Single-residue swaps in a nanobody modelled against a Bernardetia protein

The target was the secretion system C-terminal sorting domain-containing protein from Bernardetia.

Target sequence: MNISKLIFALIFTLGFTFNSFATNVNTIKDVNEFTTTFSTKINNQATANIQNNQGTVIVTLTNEQGNILQERTITSENIKYTISLESLPKGTYFLQVRGEEKSSYETYYVN

Starting nanobody, numbered sequentially along the chain: EVQLVESGGGVVQPGGSLRLSCVASRILVSESPMAWYRQTPGNQRDWLATIITTGSTKYADSVKGRFTVSRDNAKNTVYLQMNSLRPEDTALYYCRDLLWDYWGQGTLVTVSS

All structures and effects reported here were computed, and none was measured.

With the starting nanobody as the template, the first step was D101W, at a CDR3 aspartate that had no consistent contact with the target. When this swap was applied, predicted binding went down. The variant could not be placed reliably, so its contacts offered no explanation. The template was kept.

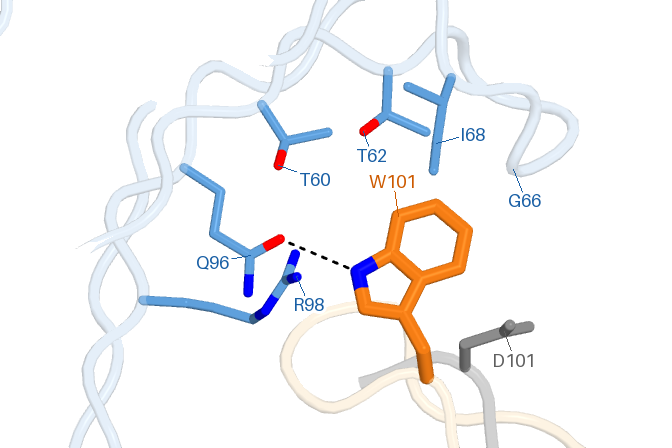
D101W near target Thr62, Gly66, Gln96 and Arg98, with the old side chain in gray, the new one in orange and target residues in blue. Dashes in these pictures mark polar contacts in a single prediction; the discussion ignores those that don't recur across predictions.

T50S changed a CDR2 threonine that hydrogen-bonded to the backbone of target Glu64. Here, modelled binding got worse. Serine kept the hydrogen bond, but CDR3 contacts shifted: binder Leu99 traded target Gln96 for Phe94, and binder Trp100 lost target Lys102. A hydroxyl alone seemed insufficient, perhaps because threonine's methyl group helped seat the binder.

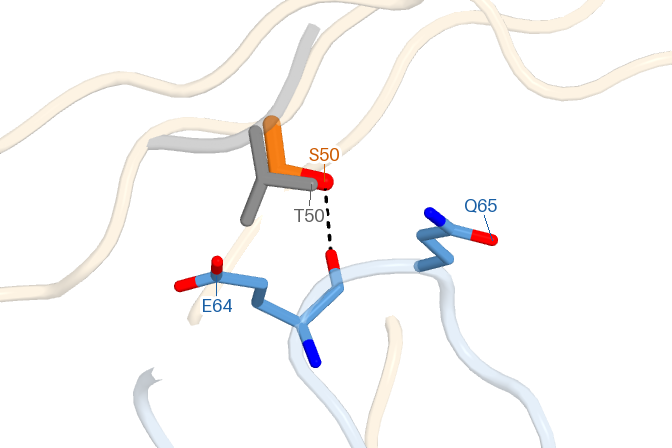
T50S beside target Glu64 and Gln65.

P33S replaced the CDR1 proline that rested against target Phe94 and Tyr105. This swap left predicted binding far below that of the template. No dependable arrangement of the complex emerged. A small polar serine was probably a poor substitute for a nonpolar ring lying against two aromatic side chains.

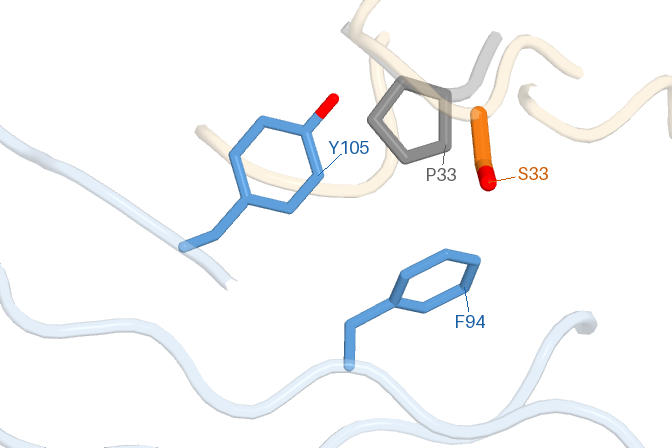
P33S with target Phe94 and Tyr105.

R96E reversed the charge of a CDR3 arginine that hydrogen-bonded to the backbone of target Gly66. When it was modelled, the complex was destabilized, and the binder's position became uncertain. Glutamate cannot donate a hydrogen bond to a backbone carbonyl, and its charge may have been unwelcome on a loop bearing target Glu64.

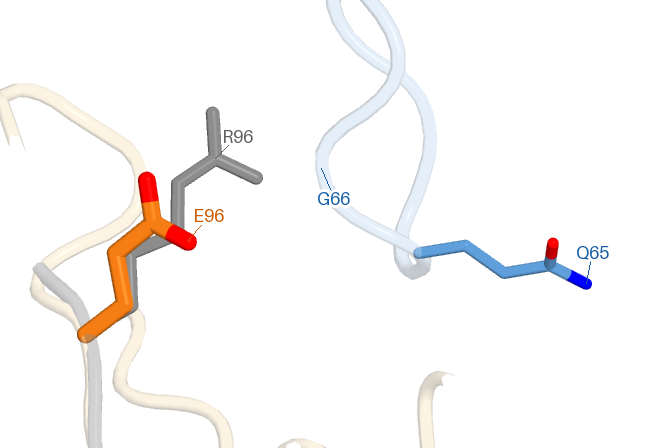
R96E laid onto the template's pose, near target Gln65 and Gly66.

T50Y put an aromatic ring in place of the threonine bonded to the target's Glu64 backbone. Predicted binding after this swap was greatly reduced. The variant had no well-defined placement. Tyrosine carries its hydroxyl much farther from the main chain, and its ring may have crowded a close approach to the target loop.

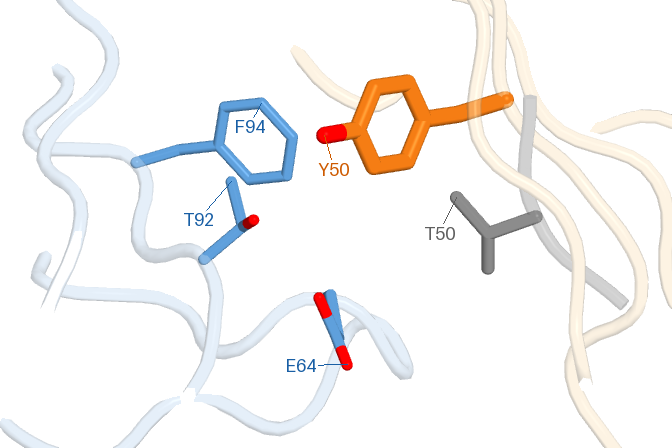
T50Y among target Glu64, Thr92 and Phe94.

L98G removed the side chain of a CDR3 leucine that lay against target Gly66. Carrying it, the nanobody was predicted to be a much weaker binder than the template. Its docking was left unresolved. Glycine presumably took away the nonpolar cover over the target loop and made CDR3 more flexible.

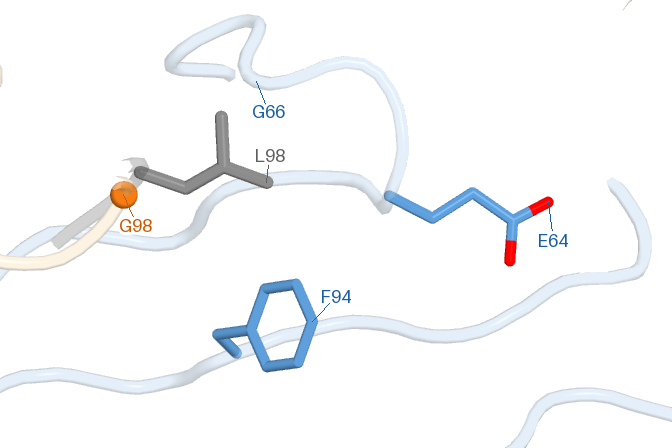
L98G laid onto the template's pose, with target Glu64, Gly66 and Phe94.

P33M returned to the proline touching target Phe94 and Tyr105. With methionine in its place, computed binding went down sharply. No reliable complex was obtained. Since methionine is also nonpolar, the result suggested that proline's compact shape or its restraint of the backbone mattered beyond hydrophobicity.

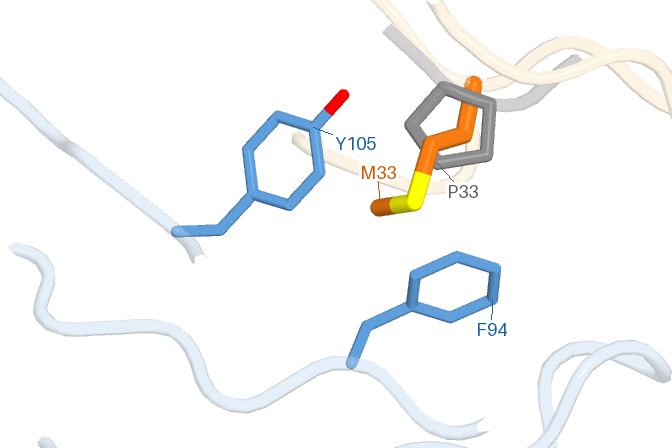
P33M beside target Phe94 and Tyr105.

T50P exchanged the threonine that bonded to the backbone of target Glu64 for proline. In this case, predicted binding got worse. The orientation of the binder was uncertain. Proline has no hydrogen-bond donor to offer the target, and it may also have distorted the binder's own strand.

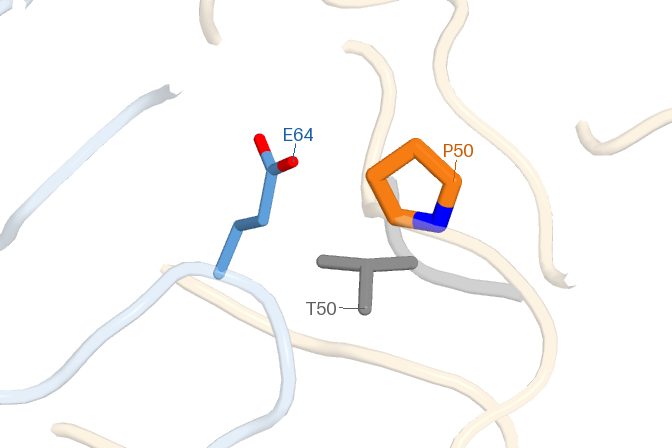
T50P next to target Glu64.

T50H tested histidine at the same contact with the target's Glu64 backbone. The swap put modelled binding well below that of the template, and no trustworthy placement was found. Histidine can form hydrogen bonds, but like tyrosine it was probably too large for this site.

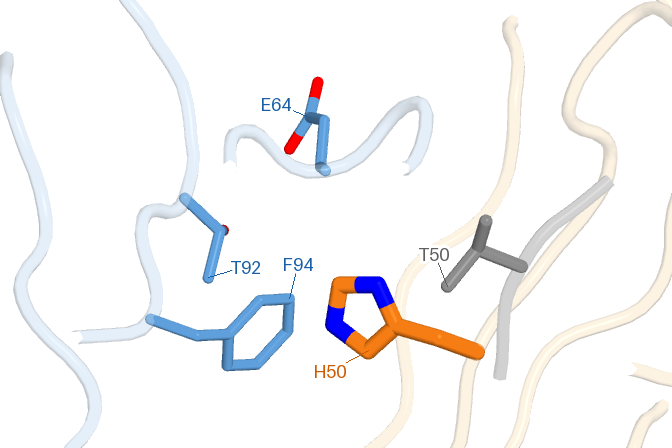
T50H with target Glu64, Thr92 and Phe94.

P33H introduced an imidazole ring where proline had met target Phe94 and Tyr105. When it was modelled, the complex was strongly destabilized. There was no sign of a settled stacking arrangement with those aromatics. A larger, more polar ring apparently could not reproduce proline's fit.

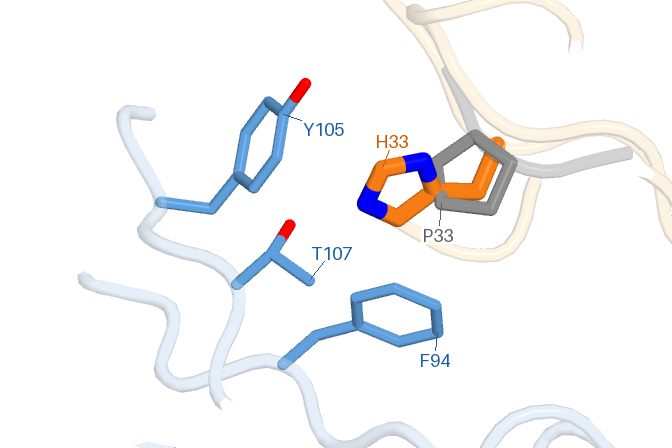
P33H near target Phe94, Tyr105 and Thr107.

P33T placed a small branched residue at that same contact with target Phe94 and Tyr105. Computed binding after the swap was much reduced, and the binder's position was again poorly defined. Threonine is close to proline in size, so the four swaps here together pointed to a need for the rigid, nonpolar ring itself.

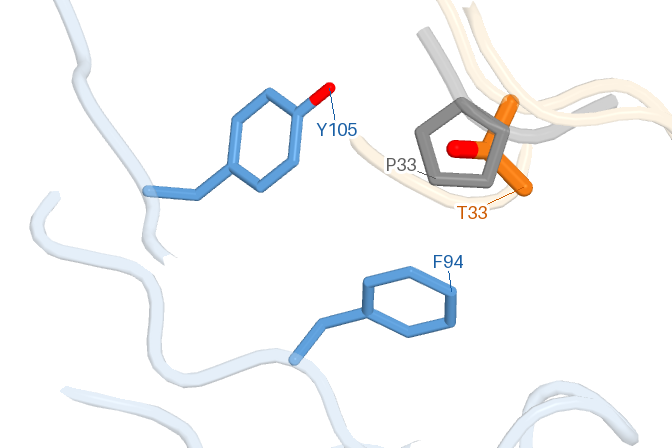
P33T with target Phe94 and Tyr105.

R96H shortened the binder residue that reached the backbone of target Gly66. Carrying histidine, the nanobody was expected to bind far more weakly than the template. It could not be positioned with confidence. Histidine, like glutamate, lacks arginine's reach and dependable positive charge, either of which may have mattered. The starting design remained the template.

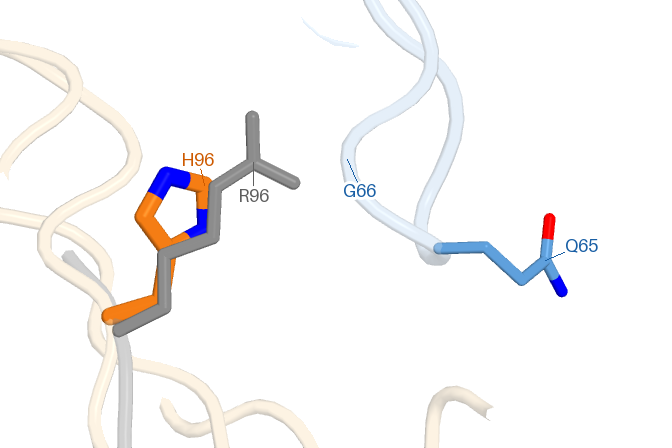
R96H near target Gln65 and Gly66.

L98F put an aromatic side chain in place of the leucine lying against target Gly66. When this swap was applied, predicted binding went up. Phe98 retained the Gly66 contact and also reached target Glu64 and Phe94. Binder Leu99 gave up its packing against target Gln96, but gained contact with Ser103 and Ser104 and a backbone hydrogen bond to Ser103. The broad ring probably filled the space between the target's loop and its neighbouring strand better than leucine, the opposite of what glycine had done. This variant became the template.

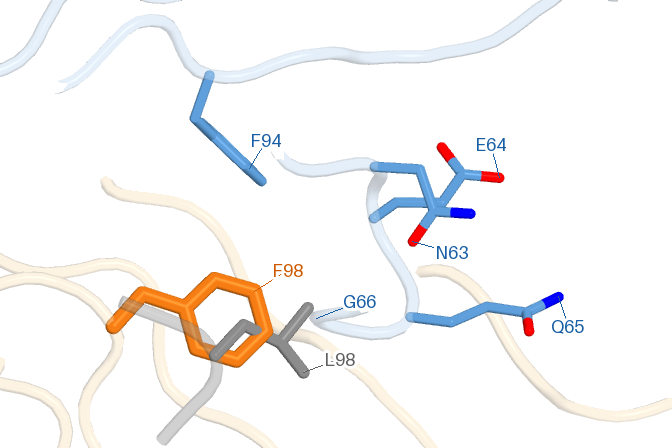
L98F among target Asn63, Glu64, Gln65, Gly66 and Phe94.

D101W was then made on the Phe98 template, in which binder Asp101 only grazed target Arg98. This time, modelled binding got better. Trp101 lay against target Thr62 and Gly66 and hydrogen-bonded to Gln96, while binder Trp100 gained contact with target Glu100. Binder Arg96 lost both its hydrogen bond and its packing with target Gly66, and binder Leu99 lost target Ser104.

The indole, offering a wide nonpolar face and a hydrogen-bond donor, seemed to take over the Gly66 site from arginine. Because the same swap had lowered predicted binding in the starting design, its benefit depended on Phe98, which may have set CDR3 in a position that could accommodate it. The L98F/D101W variant became the template.

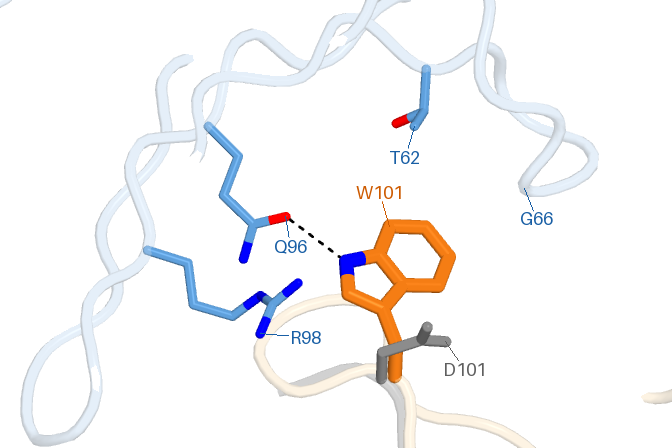
D101W with target Thr62, Gly66, Gln96 and Arg98.

L99F enlarged a CDR3 leucine that touched target Ser103 and Tyr105 and made backbone hydrogen bonds to Gln96 and Ser103. This swap left predicted binding far below that of the template. Phe99 kept both packing contacts and the Gln96 bond but lost the bond to Ser103. Binder Trp101 left target Thr62, Gly66 and Gln96 for Thr60 and Ile68, and binder Arg96 regained its bond to target Gly66. The extra bulk likely shifted CDR3, at a cost the restored arginine bond did not offset.

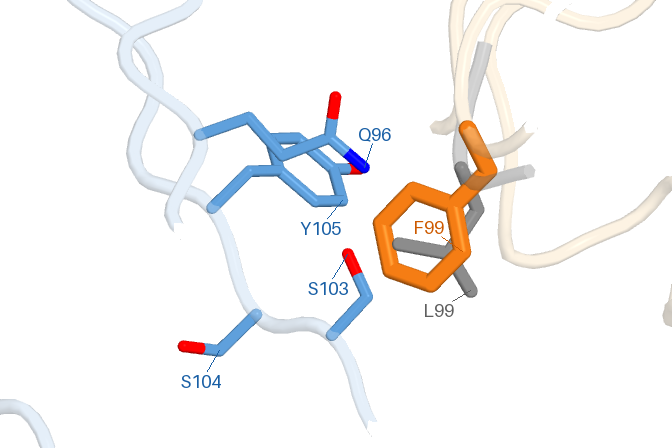
L99F beside target Gln96, Ser103, Ser104 and Tyr105.

W100T replaced the CDR3 tryptophan that spread across target Arg98, Glu100, Glu101, Lys102 and Ser103. When it was modelled, the complex was severely destabilized and had no clear geometry. An indole can lie along the aliphatic stems of long charged side chains, and threonine was probably far too small to cover this turn.

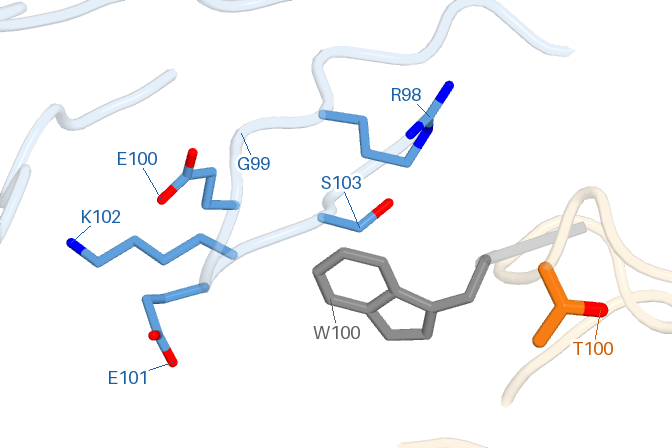
W100T laid onto the template's pose, beside the target segment from Arg98 to Ser103.

T50Y was revisited on the L98F/D101W template, where binder Thr50 both touched target Glu64 and bonded to its backbone. Predicted binding after the swap was greatly reduced, with no reliable placement. The altered CDR3 had apparently made no more room for tyrosine than there had been at the start.

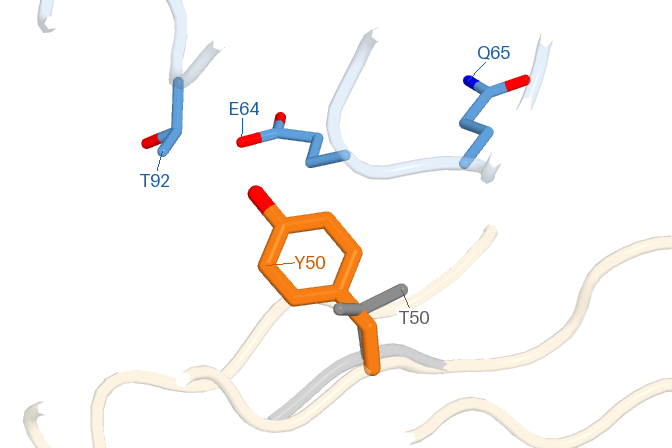
T50Y laid onto the template's pose, with target Glu64, Gln65 and Thr92.

W100H substituted a smaller aromatic ring for the tryptophan covering target Arg98 and the stretch from Glu100 to Ser103. Carrying it, the nanobody was predicted to be a much weaker binder. Its placement was uncertain. Together with the threonine result, this suggested that the site needed tryptophan's large surface, and that aromaticity alone was not enough.

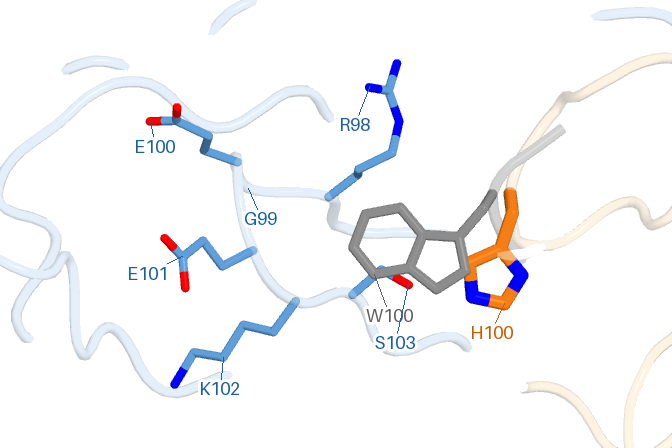
W100H against the target segment from Arg98 to Ser103.

F98H changed the phenylalanine that contacted target Glu64, Gly66 and Phe94. With this swap applied, computed binding went down steeply, and no dependable complex resulted. Histidine is flat but smaller and more polar. In line with the leucine and glycine variants, this position appeared to reward nonpolar bulk. The template was unchanged.

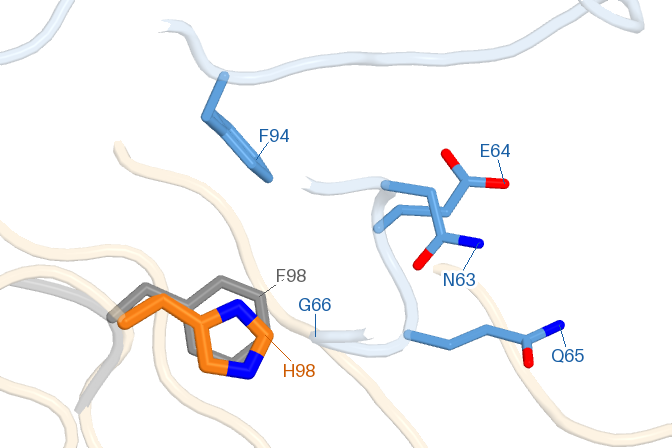
F98H laid onto the template's pose, with target Glu64, Gly66 and Phe94.

The best design overall was L98F/D101W, which had a confidently modelled interface and was predicted to bind far better than the starting nanobody.

Final sequence: EVQLVESGGGVVQPGGSLRLSCVASRILVSESPMAWYRQTPGNQRDWLATIITTGSTKYADSVKGRFTVSRDNAKNTVYLQMNSLRPEDTALYYCRDFLWWYWGQGTLVTVSS

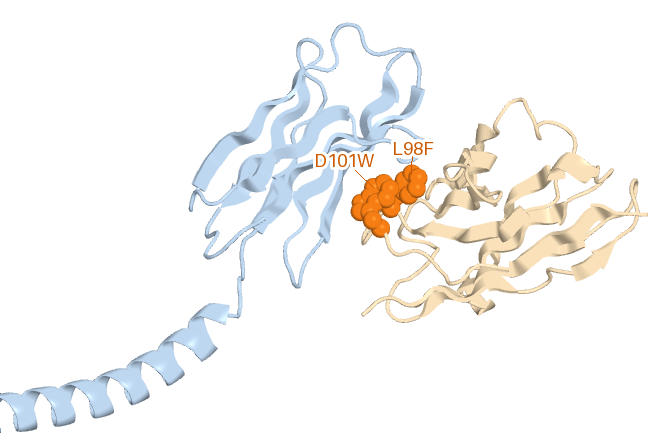
The whole final complex, with the target in pale blue, the binder in pale orange and the side chains that differ from the start as orange spheres.

Taken together, the predictions favored a binder whose CDR3 covered the target's strands and adjoining loops with closely fitted hydrophobic side chains. Binder position 98 did best with phenylalanine, bridging target Glu64, Gly66 and Phe94. Position 99 suited leucine, with backbone bonds to target Gln96 and Ser103, and position 100 called for tryptophan over the turn from target Arg98 to Ser103. Tryptophan at 101, against target Thr62, Gly66 and Gln96, was favored only with Phe98 present.

Outside CDR3, the predictions favored compact residues: Pro33 against target Phe94 and Tyr105, and Thr50 bonded to the target's Glu64 backbone. Binder Glu31, Tyr37, Trp47, Ile52 and Lys58 also contacted the target but were not varied. Arg96 was preferred to glutamate or histidine in the starting design, although its target contact was absent from the final one. The changes to avoid, according to the predictions, were replacing Pro33 or Thr50, above all with bulky rings, enlarging Leu99, and putting smaller or more polar residues at 98 or 100.